# Case study: a nanobody against an EVE domain-containing protein

The target is an EVE domain-containing protein from Burkholderiales; the binder is a nanobody. Residues are numbered sequentially along each chain shown.

Target sequence: MDVFFYWKDFNEDLKAGRVGSFRSNRDKLAELKDGAPDNIWLFKTPKGHKGRVQLLARLRWTDTPVKPVVREPDQSYIFYDPEHASSVRFSDSATEGAIDAASAWVRLHFPTAVRSNFQGENGQQALRGPMIKELERLANSLSTEPFYTPPPKP

Starting nanobody: EVQLQASGGGLVQAGGSLRLSCAASGRTDDIDFMAWFRQAPGKEREFVTAILVFLDVKSYTDSVKGRFTISRDNAKNTVYLEMNSLKPEDTAVYYCATSENGKLSKFTREKQYDYWGQGTQVTVSS

Folding the sequences together gives this model.
Amino acid sequence: MDVFFYWKDFNEDLKAGRVGSFRSNRDKLAELKDGAPDNIWLFKTPKGHKGRVQLLARLRWTDTPVKPVVREPDQSYIFYDPEHASSVRFSDSATEGAIDAASAWVRLHFPTAVRSNFQGENGQQALRGPMIKELERLANSLSTEPFYTPPPKP
Amino acid sequence: EVQLQASGGGLVQAGGSLRLSCAASGRTDDIDFMAWFRQAPGKEREFVTAILVFLDVKSYTDSVKGRFTISRDNAKNTVYLEMNSLKPEDTAVYYCATSENGKLSKFTREKQYDYWGQGTQVTVSS
């Protein structure tokens, strides 16, 4: 089982080095963890593309943080390993064709999430085997790079 | 190990219509892109249209937008090019092509396509 995850602040978090976790709804997180997830498929709506999505990354799910992350006591979190070999960014996913393809996929499988602009639980969905296979086919049409490379040490 | 058969070409008057077909056979399960290219006499072969098969995402070169439509039948082994409002400038040999490992950033590039049909002649008279 994999996870669909919508994250509008992705670019800001990545540039700041805020990696390894996402805030999540407590009840939805419990549901997702029961499915023993392998990967998170990360999406956002690019600026100027209302109602459309860009496929950003595929991230290796972890049940616990692999490195220390900042957490607030009353919040639930999804964790991933930002440096795992399976954690990749899609470096050419912002082209019109790539946005068209990602948007067609989301509209096919999650039309209610599209209409709600991915608010609440609609921004976090369990993915079944056929949907995962389709995303893997889409990802094969995109170029990848490592998701996160830590800054060099001074 | 994919074979492509293009058909449906012919002679038509300007303003007329034609429907081209491209039937794929052999190992077709892994086809991601199907495309039409065309080559007029003395010119380089140029991109016309493509479809990302499993998501039905279509793209067209500017000179054919609004006049040509790419589609796929329910059997998923045949792709069509419906050409309307034909102009003498559309006269060319039309080729269908497929790709199994194509990139969304490069679908207009001939080098992306692994298998090519023999082509079908379209002639548009004034």

Nothing here was measured: the structures and the effects of every change alike are computed predictions.

## Aspartate 29 to glutamate, phenylalanine 33 to tyrosine, valine 57 to isoleucine

The first variant changed aspartate 29 to glutamate and phenylalanine 33 to tyrosine in CDR1, and valine 57 to isoleucine in CDR2. Compared with the starting design, the first running best, it is predicted to bind far worse. Binder Val57 had lain against target Asp100 and Ala101, while binder Asp29 only grazed target Arg137 and Phe33 had no lasting contact. The variant gave no reliable placement on the target. All three side chains kept their general character, so the contacts do not explain so large a loss, nor show which change caused it. The starting design remained the running best.

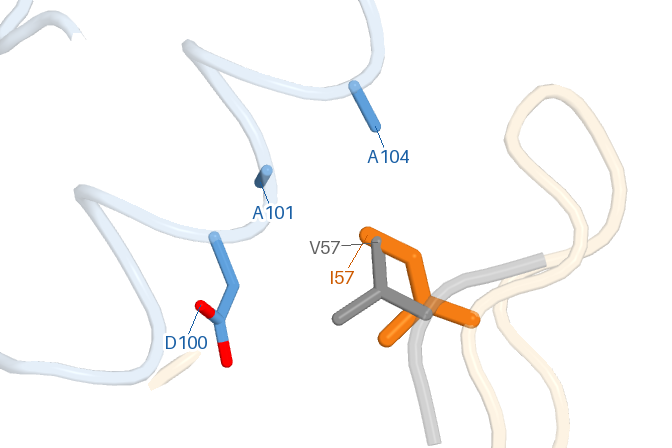
Valine 57 to isoleucine, with the old side chain in gray, the new one in orange and target residues Asp100, Ala101 and Ala104 in blue. In every panel, a dashed line is a polar contact in that particular model; a bond that most other predictions lack is treated as absent in the text.

## Phenylalanine 107 to isoleucine

Changing phenylalanine 107 to isoleucine, in CDR3, is predicted to improve binding. Neither side chain holds a steady contact with the target, so the gain cannot be credited to a new interaction there. Isoleucine is smaller than phenylalanine and not aromatic, but still hydrophobic; it may suit the nanobody's own loop better, though the contacts cannot confirm this. The change was kept, and Ile107 is part of every later variant.

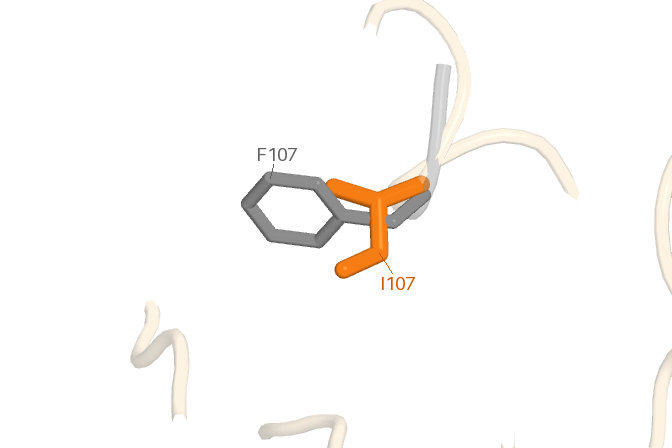
Phenylalanine 107 to isoleucine, where no target residue is close enough to be drawn.

## Serine 105 to arginine

Serine 105 to arginine, also in CDR3, is predicted to weaken binding severely. Binder Ser105 had made only slight contact with target Asp92. Arginine brings a positive charge that might have been expected to suit that acidic neighbor, yet the model could not place the variant with confidence. Charge alone therefore does not account for the result. The greater size of arginine is a possible cause, but the contacts do not establish it. Serine stayed in the running best.

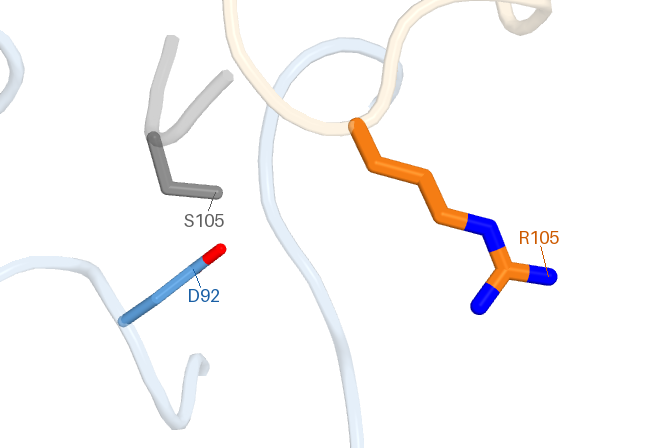
Serine 105 to arginine, laid onto the earlier design's pose, with target residue Asp92.

## Phenylalanine 54 to proline

Phenylalanine 54 to proline, in CDR2, is predicted to destabilize the complex strongly. In the running best, the aromatic ring of binder Phe54 rested against target Glu134, Arg137 and Leu138, a surface that mixes charged and hydrophobic groups. With proline, no dependable arrangement of the two proteins emerged. Proline is smaller and has no aromatic ring, so it probably cannot cover the same surface. This was the only change made, so the loss belongs to position 54. Phenylalanine was retained.

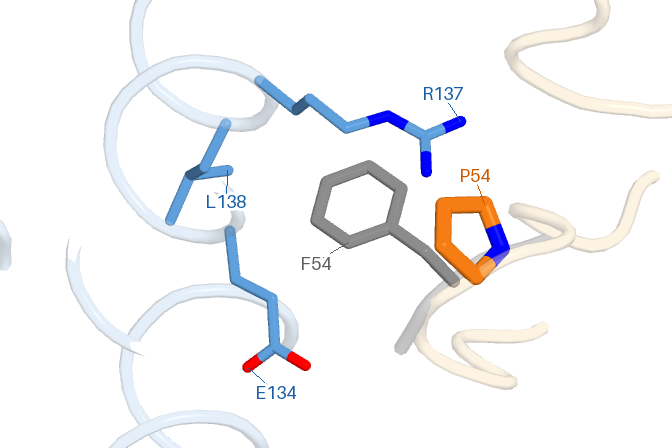
Phenylalanine 54 to proline, laid onto the earlier design's pose, with target residues Glu134, Arg137 and Leu138.

## Valine 57 to phenylalanine, lysine 103 to tyrosine, leucine 104 to lysine

This variant combined valine 57 to phenylalanine in CDR2 with lysine 103 to tyrosine and leucine 104 to lysine in CDR3. It is predicted to be very harmful. Before the changes, Val57 lay against target Asp100 and Ala101. The side chain of binder Lys103 hydrogen-bonded to the backbone of target Asn140 and Leu142 and touched Ser141. Leu104 also met Ser141, through its side chain and through a backbone-to-backbone hydrogen bond. None of these contacts could be confirmed in the variant. Changing three contacting residues at once may have upset both loops, but their separate shares are unknown. The running best was unchanged.

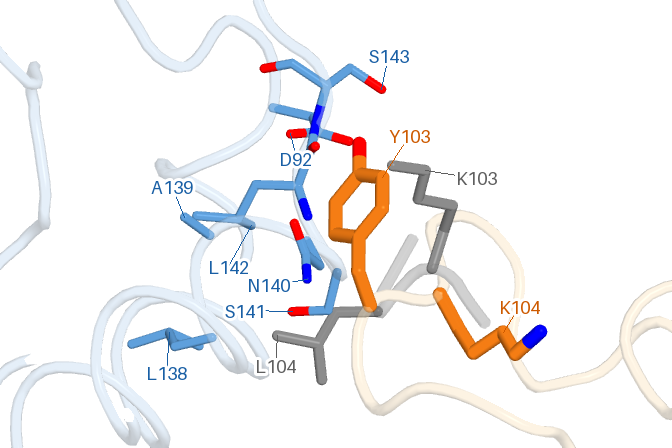
Lysine 103 to tyrosine and leucine 104 to lysine, laid onto the earlier design's pose, with target residues Asp92 and Leu138 to Ser143.

## Leucine 52 to alanine, phenylalanine 54 to leucine, glycine 102 to tyrosine

With leucine 52 to alanine and phenylalanine 54 to leucine in CDR2, and glycine 102 to tyrosine in CDR3, the variant is predicted to bind far worse. Phe54 had covered target Glu134, Arg137 and Leu138; Leu52 lightly touched target Ala101, and Gly102 lightly touched Asn140 and Ser141. The model found no trustworthy position for the altered nanobody. Leucine keeps the hydrophobic character of residue 54 but not its aromatic ring, which may have contributed. The other two changes prevent a firm assignment. None was carried forward.

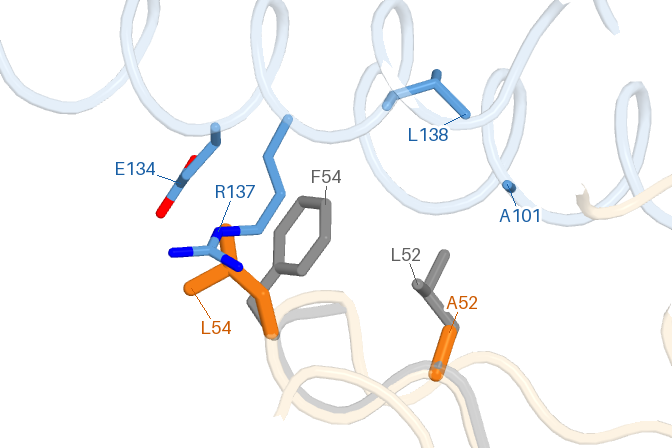
Phenylalanine 54 to leucine and leucine 52 to alanine, with target residues Ala101, Glu134, Arg137 and Leu138.

## Leucine 52 to alanine, phenylalanine 54 to methionine, valine 57 to glutamate

Here three CDR2 residues changed: leucine 52 to alanine, phenylalanine 54 to methionine and valine 57 to glutamate. The combination is predicted to impair binding greatly, again without a convincing placement. In the running best, Phe54 met target Glu134, Arg137 and Leu138, while Val57 met Asp100 and Ala101. Glutamate at position 57 would put a negative charge near the negative Asp100, a likely source of repulsion. Even so, the variant does not separate that effect from those of the other two changes. The running best stood.

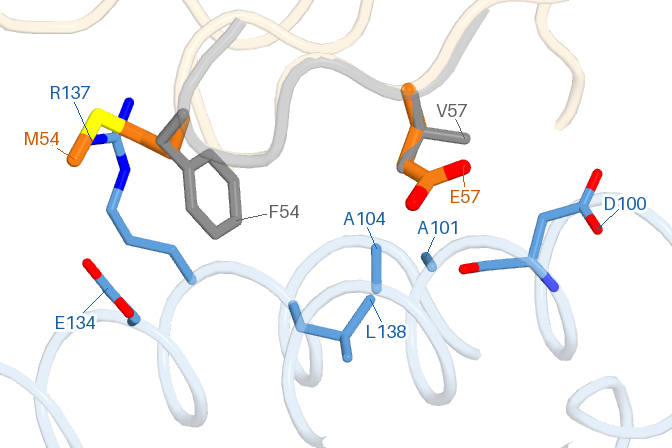
Phenylalanine 54 to methionine and valine 57 to glutamate, laid onto the earlier design's pose, with target residues Asp100, Ala101, Ala104, Glu134, Arg137 and Leu138.

## Threonine 108 to serine

Threonine 108 to serine, in CDR3, is predicted to be harmless, leaving binding about the same. Neither residue keeps a steady contact with the target. Both are small and polar, and serine merely lacks threonine's extra methyl group, which fits the absence of a clear effect. With no gain to keep, threonine remained in the running best.

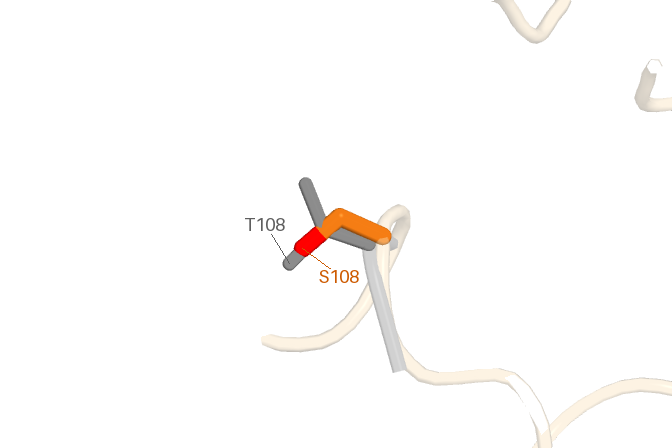
Threonine 108 to serine, where no target residue is close enough to be drawn.

## Aspartate 32 to arginine

Reversing the charge in CDR1, with aspartate 32 to arginine, is predicted to have almost no net effect on binding. Binder Asp32 had formed a salt bridge with target Arg137. Arg32 instead used its side chain to hydrogen-bond to the backbone of target Asn140, and lay against Asn140 and Ser141. Elsewhere, the backbone hydrogen bond from binder Ile31 to Arg137 disappeared, while binder Ser105 gained contact with Asp92. The new contacts probably offset the lost ones. Aspartate was kept, since arginine offered no clear advantage.

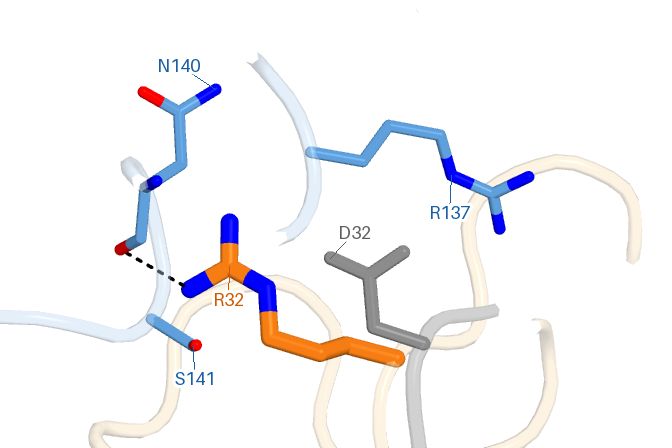
Aspartate 32 to arginine, with target residues Arg137, Asn140 and Ser141.

## Phenylalanine 33 to tryptophan, leucine 52 to arginine, phenylalanine 54 to serine

The next variant joined phenylalanine 33 to tryptophan in CDR1 with leucine 52 to arginine and phenylalanine 54 to serine in CDR2. It is predicted to weaken binding by a large margin. Phe33 and Leu52 had made only marginal contact, with target Ser141 and Ala101 respectively, whereas Phe54 covered Glu134, Arg137 and Leu138. No binding arrangement could be trusted afterward. Serine is small and polar, so it would be a poor substitute for the broad ring at position 54, but the damage may also involve the other changes. All three were set aside.

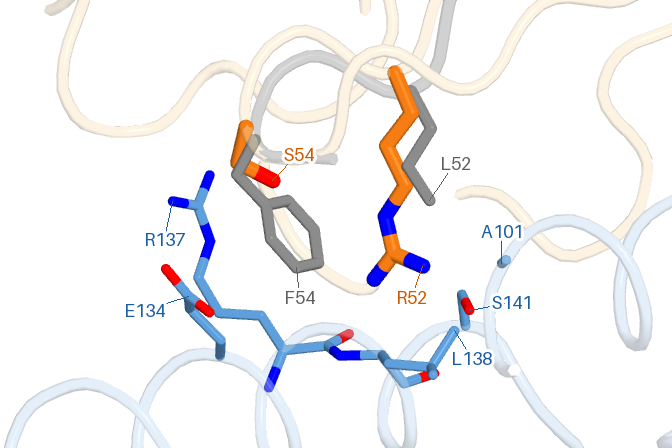
Phenylalanine 54 to serine and leucine 52 to arginine, laid onto the earlier design's pose, with target residues Ala101, Glu134, Arg137, Leu138 and Ser141.

## Aspartate 56 to glycine, lysine 58 to proline, asparagine 101 to glycine

Aspartate 56 to glycine and lysine 58 to proline in CDR2, together with asparagine 101 to glycine in CDR3, are predicted to strengthen binding. None of the three positions had a steady target contact before or after. The recorded gain lay elsewhere: the backbone of binder Asp29 formed a hydrogen bond to target Arg137. Glycine and proline alter backbone freedom, so a shift in loop shape is possible, but the contacts do not show how it would arise or which change matters. All three joined Ile107 in the running best.

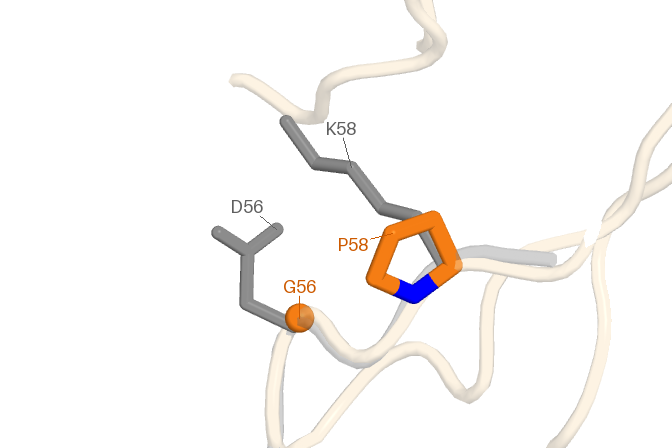
Aspartate 56 to glycine and lysine 58 to proline, where no target residue is close enough to be drawn.

## Leucine 55 to tryptophan

Leucine 55 to tryptophan, in CDR2, is predicted to be severely harmful. Binder Leu55 sat against target Ala101 and Trp105, a hydrophobic pairing. Tryptophan is also largely hydrophobic but much bulkier, and the variant lost any well-defined placement. The likeliest reading is that this site has too little room for the larger side chain. As the only change, it ties the loss to position 55, where leucine was kept.

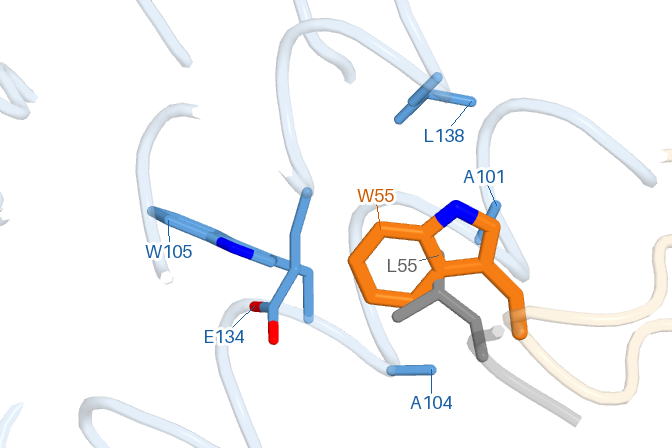
Leucine 55 to tryptophan, with target residues Ala101, Ala104, Trp105, Glu134 and Leu138.

## Aspartate 32 to glutamate, phenylalanine 54 to methionine, valine 57 to isoleucine

This variant took aspartate 32 to glutamate in CDR1, and phenylalanine 54 to methionine and valine 57 to isoleucine in CDR2. It is predicted to destabilize the complex markedly. Asp32 had paired with target Arg137 in a salt bridge, Phe54 had covered Glu134, Arg137 and Leu138, and Val57 had met Asp100 and Ala101. Glutamate preserves the negative charge, so loss of charge is not the explanation. Methionine's lack of an aromatic ring may matter, but the combined test cannot prove it. The running best carried on unaltered.

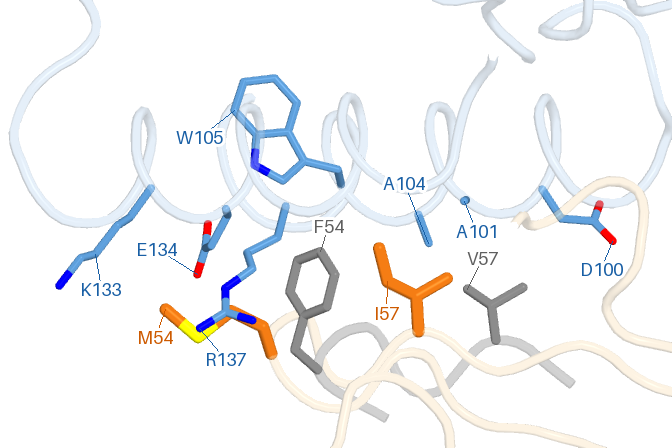
Phenylalanine 54 to methionine and valine 57 to isoleucine, with target residues Asp100, Ala101, Ala104, Trp105, Lys133, Glu134 and Arg137.

## Isoleucine 31 to phenylalanine, phenylalanine 54 to glutamate, glycine 102 to asparagine

Isoleucine 31 to phenylalanine in CDR1, phenylalanine 54 to glutamate in CDR2 and glycine 102 to asparagine in CDR3 are together predicted to impair binding severely. The backbone of Ile31 had hydrogen-bonded to target Arg137, Phe54 had covered Glu134, Arg137 and Leu138, and Gly102 had lightly touched Asn140 and Ser141. The interface could no longer be modelled with confidence. Glutamate 54 would bring a negative charge toward target Glu134, which may be unfavorable, though nearby Arg137 complicates that view. No single change can be blamed, and none was kept.

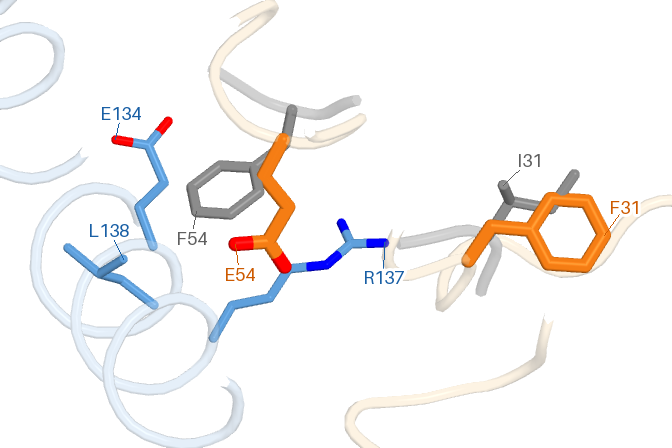
Phenylalanine 54 to glutamate and isoleucine 31 to phenylalanine, laid onto the earlier design's pose, with target residues Glu134, Arg137 and Leu138.

## Glycine 102 to leucine

Glycine 102 to leucine, in CDR3, is predicted to bind worse, a plain loss rather than a collapse. Gly102 had brushed target Asn140 and Ser141; Leu102 brushed only Ser141. Binder Phe33 gained contact with Ser141, but the backbone hydrogen bond from binder Asp29 to Arg137 was lost. Leucine's added bulk may have disturbed the local fit without supplying a useful contact of its own. Glycine was retained.

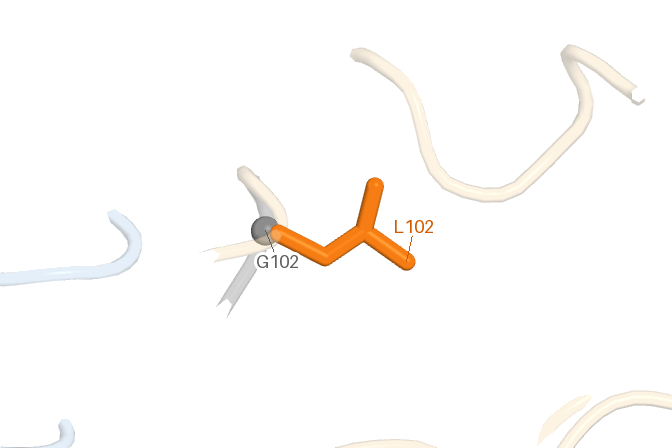
Glycine 102 to leucine, where no target residue is close enough to be drawn.

## The final design

The best design overall carries four changes from the start: phenylalanine 107 to isoleucine, aspartate 56 to glycine, lysine 58 to proline and asparagine 101 to glycine. It is predicted to bind far better than the starting nanobody, with moderate confidence in the modelled interface.

Final nanobody: EVQLQASGGGLVQAGGSLRLSCAASGRTDDIDFMAWFRQAPGKEREFVTAILVFLGVPSYTDSVKGRFTISRDNAKNTVYLEMNSLKPEDTAVYYCATSEGGKLSKITREKQYDYWGQGTQVTVSS

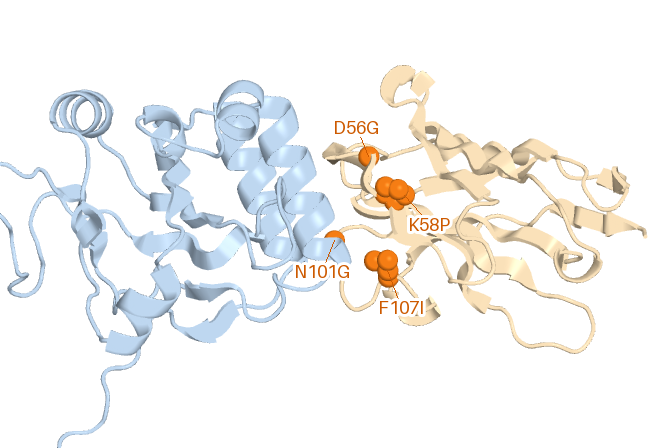
The whole final complex, with the target in pale blue, the nanobody in pale orange and the side chains that differ from the start as orange spheres.

## What this target wants from a binder

The predictions favor a CDR2 that presents hydrophobic side chains to the target's helices. At position 54, they favor phenylalanine against Glu134, Arg137 and Leu138. Proline alone was very harmful; leucine, methionine, serine and glutamate also appeared in failed variants, but always with other changes. At position 55, leucine suits Ala101 and Trp105, and tryptophan is best avoided. Valine 57 is the safe choice beside Asp100 and Ala101, although its replacements were never tested alone.

In CDR1, the backbones of Asp29 and Ile31 and the acidic side chain of Asp32 all engage Arg137. Acidity at position 32 is useful but not essential, since arginine did about as well through different contacts.

In CDR3, the predictions favor keeping Lys103 and Leu104 near Asn140, Ser141 and Leu142, though their changes were tested only in combination. They also favor a small residue at 105, where arginine was very harmful, and glycine at 102, where leucine was worse. Finally, positions without steady target contact still deserve attention: isoleucine 107 helped by itself, and glycine 56, proline 58 and glycine 101 helped as a set, for reasons the contacts leave open.